Side-chain choices in a minibinder against TnpV

The starting design is an 80-residue helical minibinder that lays its third helix along a helical surface of the TnpV protein. Every structure and binding outcome here comes from computation, and none from measurement.

Target sequence: MKKYIGTKLVQATPAIRKNGKVYLPTDAIPRTMGVVEEGYKMVYEDGCENWLPKDEFEKSYKLADTPLNRMYIEYNELMDKYNKLVLFLGRKDAVEIAGENQVDLMEVQKVQMHDYLLTLKKRIDLMKE

Starting binder sequence: SSERRRTLERQFSEVRAQVLSFAAKHNLGKLAAIGLKGKIKSTEGLTDDLLERVVTYLQGILEILQKKAARNEARDEAAQ

Structure prediction before any mutation:
């Protein structure tokens, strides 16, 4: 098995599912018996539709409707990558795993990522004013 | 304040000199050059906050060079 990373931009709205049917916030929900599942109705770029449970959707998708939303996404992803890089470089066997030249460049990368994080944070703070 | 600016100017001058001199002494000029990449020869036109960012960045580069030199020394001692 090989690892793949996918990214998709979707439009979505909160929507419940009951007895296999999806209901939008403005829909009347039948009073019949059945479990109500919270989630999101999704529309992909090609127009295909789907529904995901709330926890699955929120694990995979972030609100990206505004520049501020998108900047928080970039900041949080870079912070996560920065933290993982710091942990890796703290290993006693980092050079044995990645090699001397890669570790040297990763150390520089760490400093540059931190500096970029500071810039992104400043931009976020200015947008919130 | 002018006291903060004077401190930052001193720190910049000291850490920049330390990076260049340490890199030369330990033969780490290529690694230092990657980190510096033609950045920051002068404090002219920088706000105090930006100058502090630059000082922090240069301190990080110095730490990288110190770590690399220590690894090189440990390897050389292990080979004796």
């Amino acid at each position: 098995m090989k690892k793949y990373i996918g990214t998709k931009l979707v439009q979505a709205t909160p929507a419940i599912r009951k007895n296999g049917k999806v209901y939008l916030p403005t829909d009347a929900i039948p009073r019949t018996m059945g479990v109500v599942e919270e989630g999101y109705k999704m529309v992909y770029e090609d127009g295909c539709e789907n529904w995901l449970p709330k926890d699955e959707f929120e694990k995979s998708y972030k609100l990206a409707d505004t520049p501020l939303n998108r900047m928080y996404i970039e900041y949080n992803e870079l912070m996560d990558k920065y933290n993982k890089l710091v942990l890796f470089l703290g290993r006693k066997d980092a050079v044995e795993i990645a090699g001397e030249n890669q570790v040297d460049l990763m150390e520089v990368q760490k400093v540059q990522m931190h500096d970029y994080l500071l810039t992104l944070k400043k931009r976020i703070d200015l947008m919130k004013e | 304040s002018s006291e903060r600016r004077r401190t930052l100017e001193r720190q910049f001058s000291e850490v920049r000199a330390q990076v260049l001199s340490f890199a030369a002494k330990h033969n780490l000029g290529k690694l230092a050059a990657i980190g510096l990449k033609g950045k920051i020869k002068s404090t002219e036109g920088l706000t105090d906050d930006l100058l502090e960012r630059v000082v922090t960045y240069l301190q990080g580069i110095l730490e990288i060079l110190q770590k690399k030199a220590a690894r090189n020394e440990a390897r050389d001692e292990a080979a004796q």

Residues cited with numbers above 80 belong to the target, and all others to the binder. Early in helix 3, R53 meets the target's D115, L118 and T119. In the middle, Y57 and I64 sit around V111, and K67 pairs with E107. Further along, K68, R71 and R75 face an acidic patch formed by E100 and D104. Helix 2 adds L31 and I34 from the side. Each candidate is made from the best design so far, called the parent, and compared with it.

1. The first candidate is Y57→F + R71→P. In the parent, Y57 rests on the target's V111, Q112 and D115, and R71 forms salt bridges with E100 and D104. This binder is predicted to be a weaker hit than the parent and is set aside. It has no reliable bound position. Proline removes a charge and tends to break helices, a plausible cause, but the lost tyrosine hydroxyl cannot be judged separately.

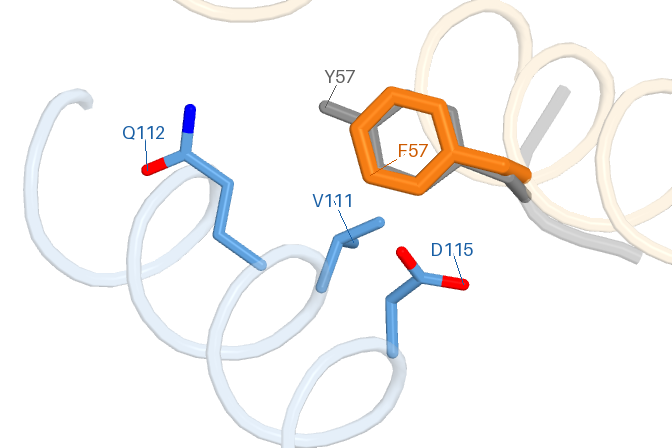
Y57→F beside target V111, Q112 and D115, with the old side chain gray, the new one orange and target residues blue. Here and below, any dashes link polar atoms that lie close in one sampled model; some don't hold up in repeat predictions, and the text doesn't count them.

2. R53→G + G60→K alters helix 3. R53 pairs with D115, hydrogen-bonds to its backbone and to T119, and leans on L118, while G60 only grazes V111. With these mutations, predicted affinity stays about where it was, and the parent is kept. G53 makes no lasting contact, but K60 lies against V111 and hydrogen-bonds to H114. L31 also reaches V108, and R71 reaches V95, so gains may offset losses.

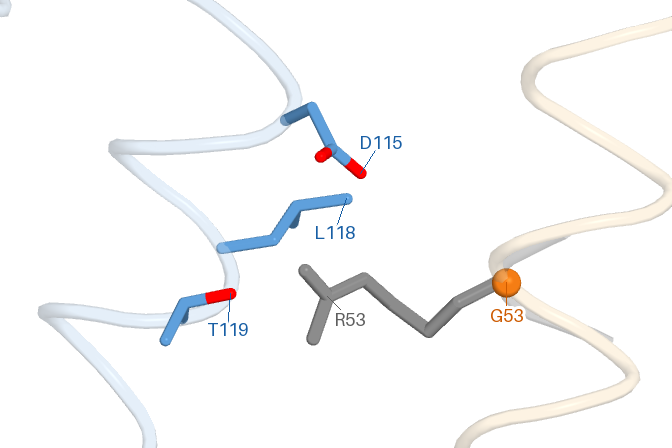
R53→G with target D115, L118 and T119.

3. L31→S + Y57→A changes the leucine lying against D104 and the tyrosine covering V111, Q112 and D115. Modelled engagement of the target wanes, and neither mutation is kept. The variant cannot be placed on the target with confidence. Both side chains shrink, so lost packing is a likely cause.

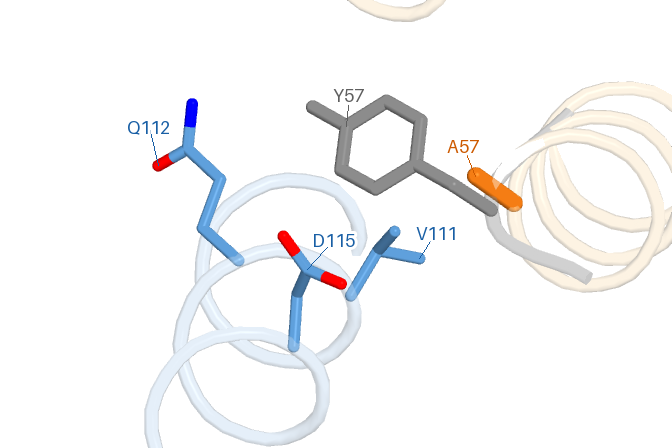
Y57→A with target V111, Q112 and D115.

4. R53→Q + I64→V replaces the arginine at D115, L118 and T119, and the isoleucine touching E107, V108 and V111. The prediction is that this leaves the binder holding the target more tightly, and it becomes the parent. Q53 gives up the salt bridge but hydrogen-bonds to D115 (side chain and backbone), T119 and K122, and still touches L118. V64 keeps E107 and V108, while I61 takes up V111. A neutral amide may suit a spot between acidic D115 and basic K122, although neither mutation is tested alone.

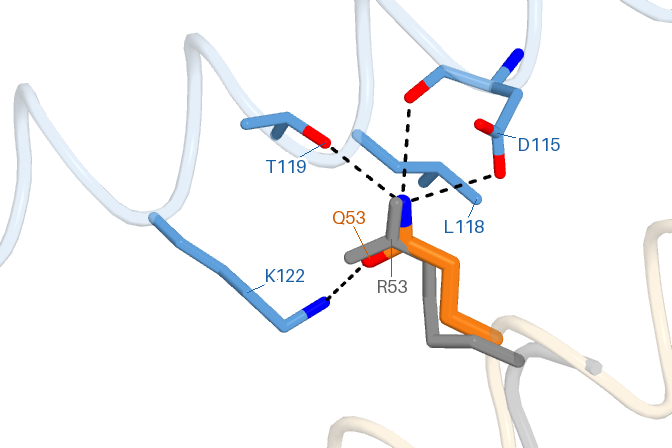
R53→Q with target D115, L118, T119 and K122.

5. L31→M + Y57→R revisits the leucine on D104 and the ring over V111, Q112 and D115. The variant is expected to bind about as strongly, so the parent stands. R57 trades the ring's packing for a salt bridge to D115, M31 touches D104 and V108, and Q53 settles against D115. However, I61 leaves V111 and V64 leaves V108. The new charge pair or the methionine may make up the difference.

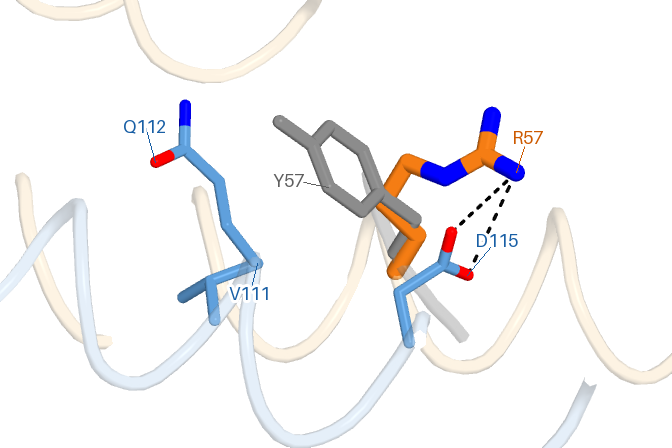
Y57→R with target V111, Q112 and D115.

6. S21→A + I40→P + V54→T changes helix 1, a loop and helix 3, respectively, at positions with no persistent target contact. For this variant, predicted binding improves, and it becomes the parent. The new residues also stay off the target, but K39 in the loop gains a salt bridge to D115. Proline may shape the loop to present its neighbour, and alanine may steady helix 1, but the contacts do not show which mutation matters.

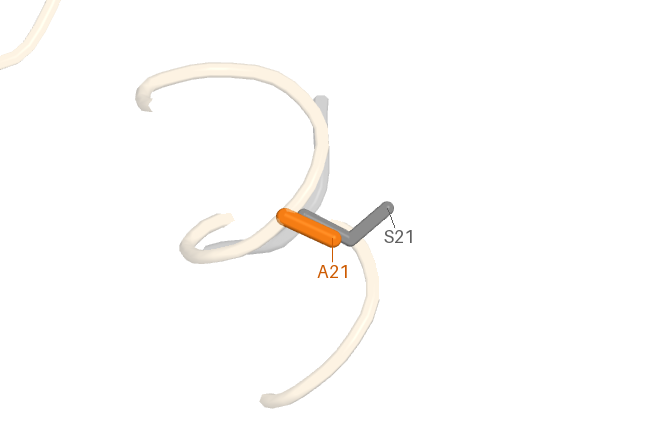
S21→A, with no target residue near enough to draw.

7. In D49→L + K68→Y + R75→G, the original D49 brushes K122, K68 pairs with E100 and D104, and R75 pairs with E100. This binder is computed to be a far weaker hit than the parent and is dropped. L49 rests on K122 and Y68 on D104, while G75 is out of contact. The new packing apparently cannot replace the salt bridges to the acidic patch.

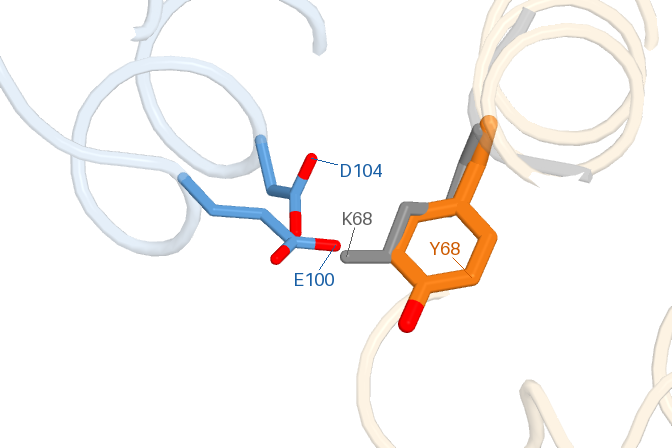
K68→Y with target E100 and D104.

8. L31→R + I34→W alters helix 2, where L31 now lies on D104 and V108, and I34 skims L105, V108 and Q112. With this pair, predicted affinity falls, and the parent is retained. R31 forms a salt bridge with D104 but leaves V108, and W34 presses on L105 and V108. These reasonable-looking contacts do not explain the result, though the added bulk may fit poorly.

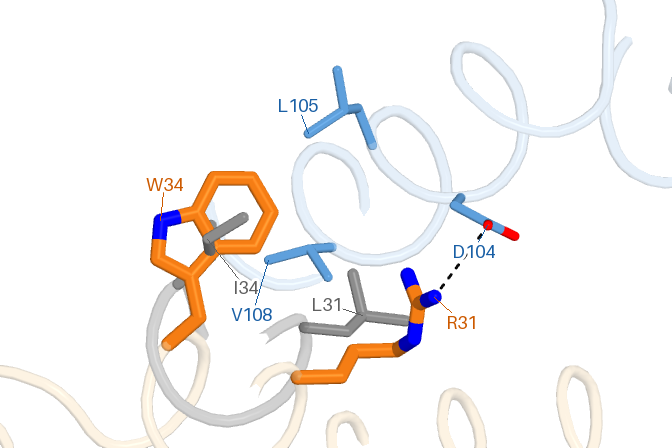
L31→R + I34→W with target D104, L105 and V108.

9. K39→H + Q53→E changes the loop lysine paired with D115 and the glutamine bonded to D115, T119 and K122. Engagement of the target is predicted to wane, so the candidate is dropped. H39 hardly reaches D115. E53 pairs with K122 but loses the glutamine's hydrogen-bond network. The likely difficulty is that D115 loses a positive partner and gains a negative neighbour.

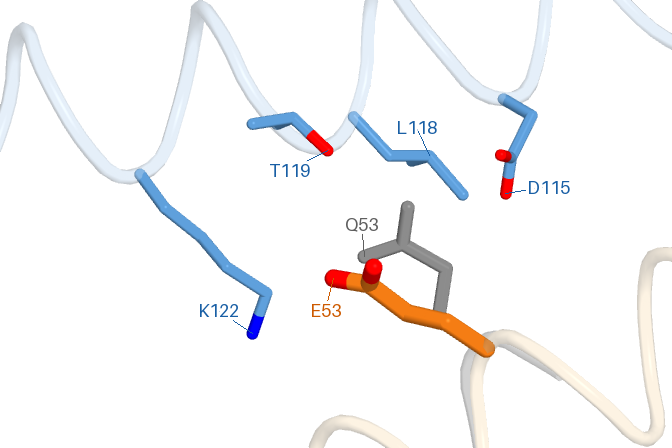
Q53→E with target D115, L118, T119 and K122.

10. S1→M + K39→R + T56→F involves the free N-terminus, the lysine paired with D115 and a threonine that grazes H114. By prediction, it leaves the binder holding about as tightly, and the parent stays. R39 preserves the salt bridge, while M1 and F56 make no stable contact. Either positive side chain seems to serve in the loop.

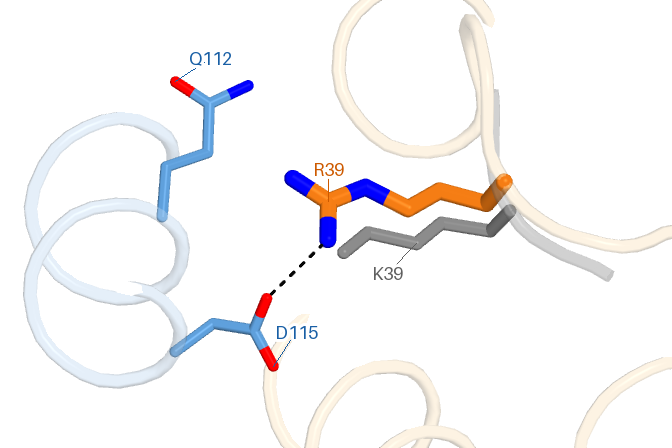
K39→R with target Q112 and D115.

11. Q53→K + V64→H replaces the amide bonded to D115, T119 and K122, and the valine on E107 and V108. The variant is predicted to bind far less strongly and is discarded. K53 pairs with D115 and keeps L118 and T119, but not K122. H64 touches D104 and E107, and both it and L31 are off V108, although I34 moves onto that valine and D49 pairs with K122. A larger polar ring may fit badly near V108, and the lost amide may add to the cost.

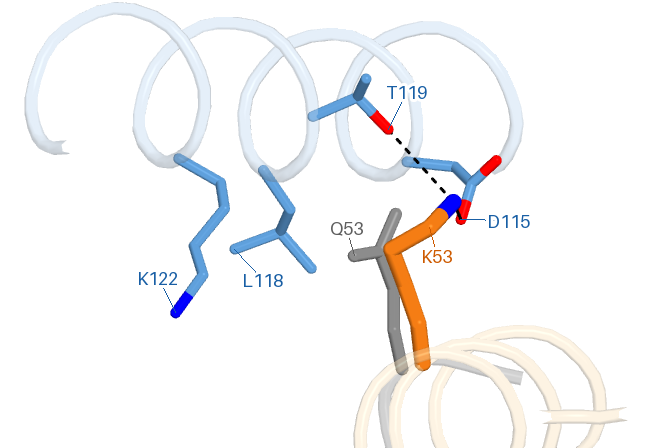
Q53→K with target D115, L118, T119 and K122.

12. K39→R + Y57→Q alters the loop's salt bridge to D115 and the ring on V111, Q112 and D115. For this variant, computed binding deteriorates sharply, and the parent remains. Q57 touches and hydrogen-bonds to D115 but leaves V111 and Q112. R39 makes only glancing contacts, and L31 loses V108 as I34 gains L105. Since candidate 10 tolerates R39, the glutamine is the likelier cause.

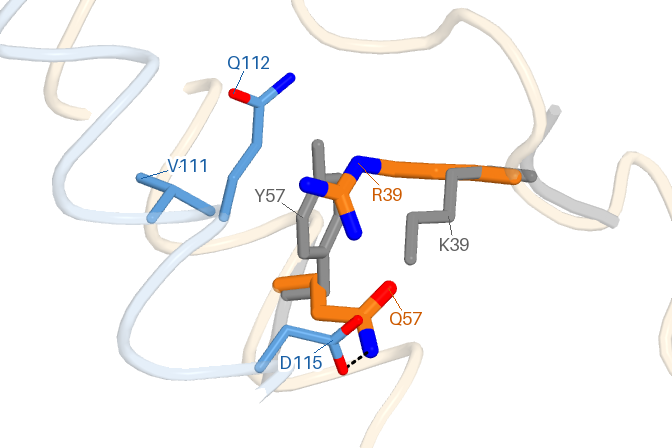
Y57→Q + K39→R with target V111, Q112 and D115.

13. K39→R + Q59→K changes the same partner of D115 and a helix 3 glutamine that lies off the interface. This binder is a comparable hit to the parent in the prediction and is not carried forward. R39 pairs with D115, and K59 finds no partner. Extra positive charge seems to add little unless it faces an acidic residue.

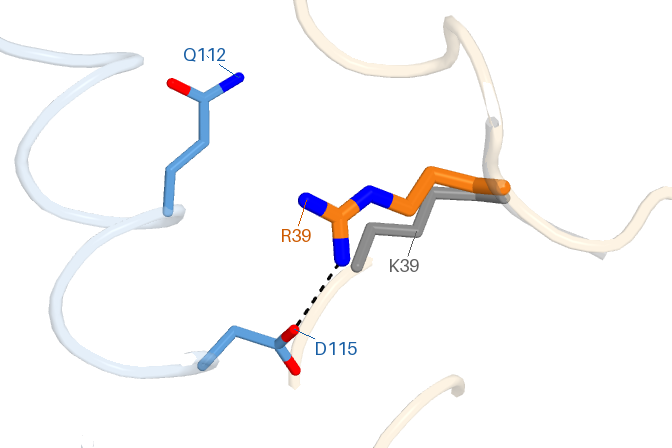
K39→R beside target Q112 and D115.

14. Y57→H + R71→L replaces the tyrosine on V111, Q112 and D115, and the arginine bridging E100 and D104. With these mutations, modelled affinity falls, and the parent is kept. H57 touches only V111, L71 loses the target, and V64 slips off V108. K67 moves away from K110 and hydrogen-bonds to the backbone of L89, apparently too little to offset the lost packing and salt bridges.

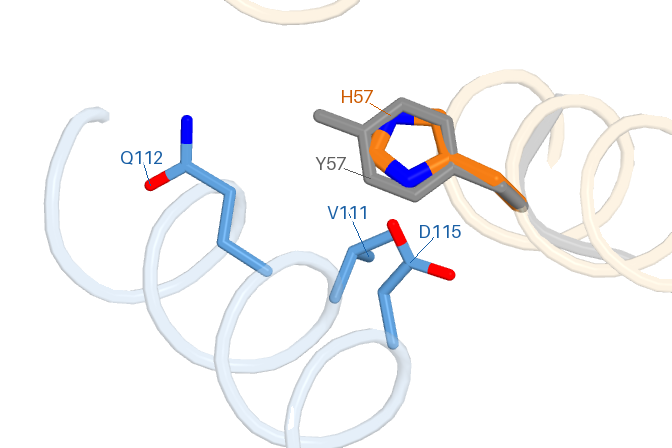
Y57→H with target V111, Q112 and D115.

15. Y57→L + N72→Y changes that same tyrosine and an asparagine at the fringe of E100. Predicted engagement of the target wanes, and the candidate is set aside. L57 reaches only D115, Y72 makes no lasting contact, and V64 again loses V108. Hydrophobicity alone seems insufficient at 57, where leucine lacks the ring's reach.

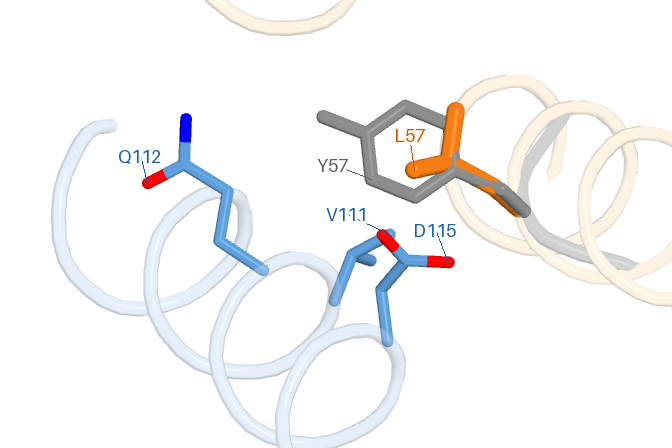
Y57→L with target V111, Q112 and D115.

16. Y57→W + K68→Y + R71→A changes the ring over V111, Q112 and D115, along with the lysine and arginine that bridge E100 and D104. This is expected to leave the binder holding far less tightly, and it is dropped. No dependable bound arrangement emerges. Removing charge opposite the acidic patch is a likely cause, so tryptophan itself cannot be judged.

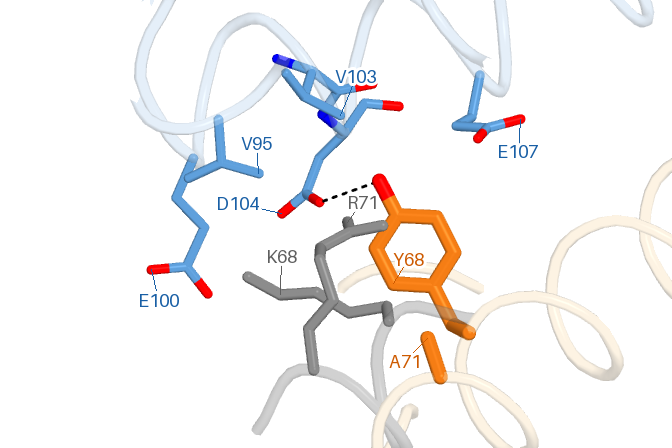
K68→Y + R71→A with target V95, E100, V103, D104 and E107.

17. In I34→L + Q53→I + Y57→P, the original I34 skims the target, Q53 bonds to D115, T119 and K122, and Y57 covers V111, Q112 and D115. The variant is computed to bind much less strongly and is discarded. L34 touches V108, I53 touches L118 and T119, and P57 touches D115 and L118. D49 and E52 pair with K122, but L31 and I61 lose their contacts. Isoleucine cannot supply the amide's hydrogen bonds, and proline may distort helix 3.

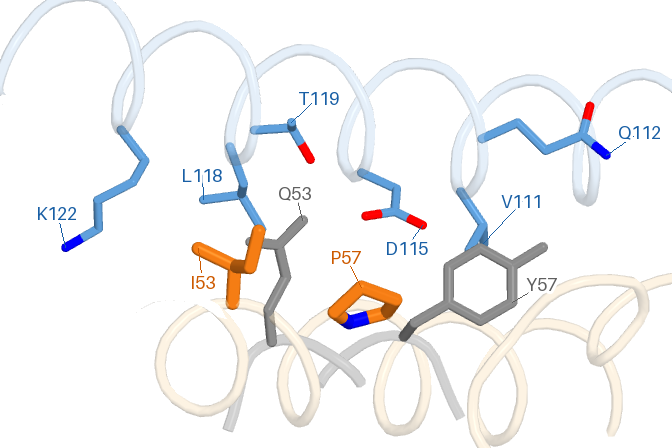
Q53→I + Y57→P with target V111, Q112, D115, L118, T119 and K122.

18. Q53→V + Y57→L + V64→A changes the glutamine and tyrosine around D115 and the valine on E107 and V108. For this variant, predicted binding deteriorates greatly, and the parent stands. V53 touches L118 and K122, L57 only D115, and A64 only E107, while I61 leaves V111. New contacts from D49 to K122 and from T56 to L118 seem a poor exchange for the hydrogen bonds and central packing.

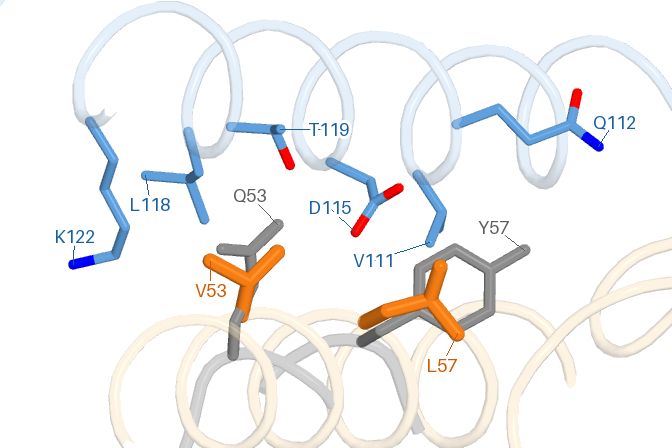
Q53→V + Y57→L with target V111, Q112, D115, L118, T119 and K122.

19. D49→A + K68→E + R75→M replaces the aspartate near K122, the lysine paired with E100 and D104, and the arginine paired with E100. This binder is predicted to be a far weaker hit than the parent and is not kept. Its position on the target is uncertain. In the parent's arrangement, E68 would face the acidic patch, so repulsion probably compounds the loss of salt bridges.

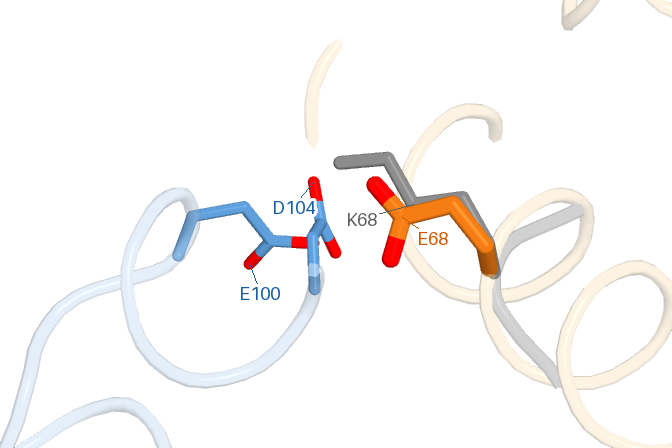
K68→E, laid onto the parent's pose, with target E100 and D104.

The best design overall is candidate 6, which carries S21→A + I40→P + R53→Q + V54→T + I64→V. It is predicted to bind far better than the starting design, and its interface is modelled with confidence.

Final binder sequence: SSERRRTLERQFSEVRAQVLAFAAKHNLGKLAAIGLKGKPKSTEGLTDDLLEQTVTYLQGILEVLQKKAARNEARDEAAQ

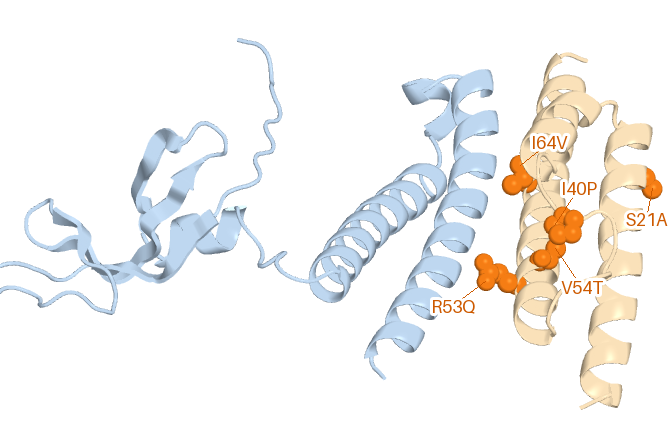
The whole final complex, with the target pale blue, the binder pale orange and side chains that differ from the start as orange spheres.

The predictions favor a binder whose third helix matches the changing chemistry along this target. Opposite E100 and D104, they favor positive side chains at 68, 71 and 75, with K67 nearby pairing with E107. Over V108 and V111, they favor nonpolar packing from L31, I61 and a compact V64, together with tyrosine at 57. The only replacement for that tyrosine that keeps pace is arginine, in the company of M31. Around D115, T119 and K122, they favor a neutral hydrogen-bonding glutamine at 53, supported by lysine or arginine at 39 in the loop.

The predictions disfavor removing or reversing charge opposite the acidic patch, placing an acid beside D115, and putting proline in helix 3. Shorter side chains at 57, histidine at 64 and the bulky R31 and W34 pair also appear only in designs predicted to be weaker. Because every candidate combines mutations, these preferences are inferred from patterns across the series.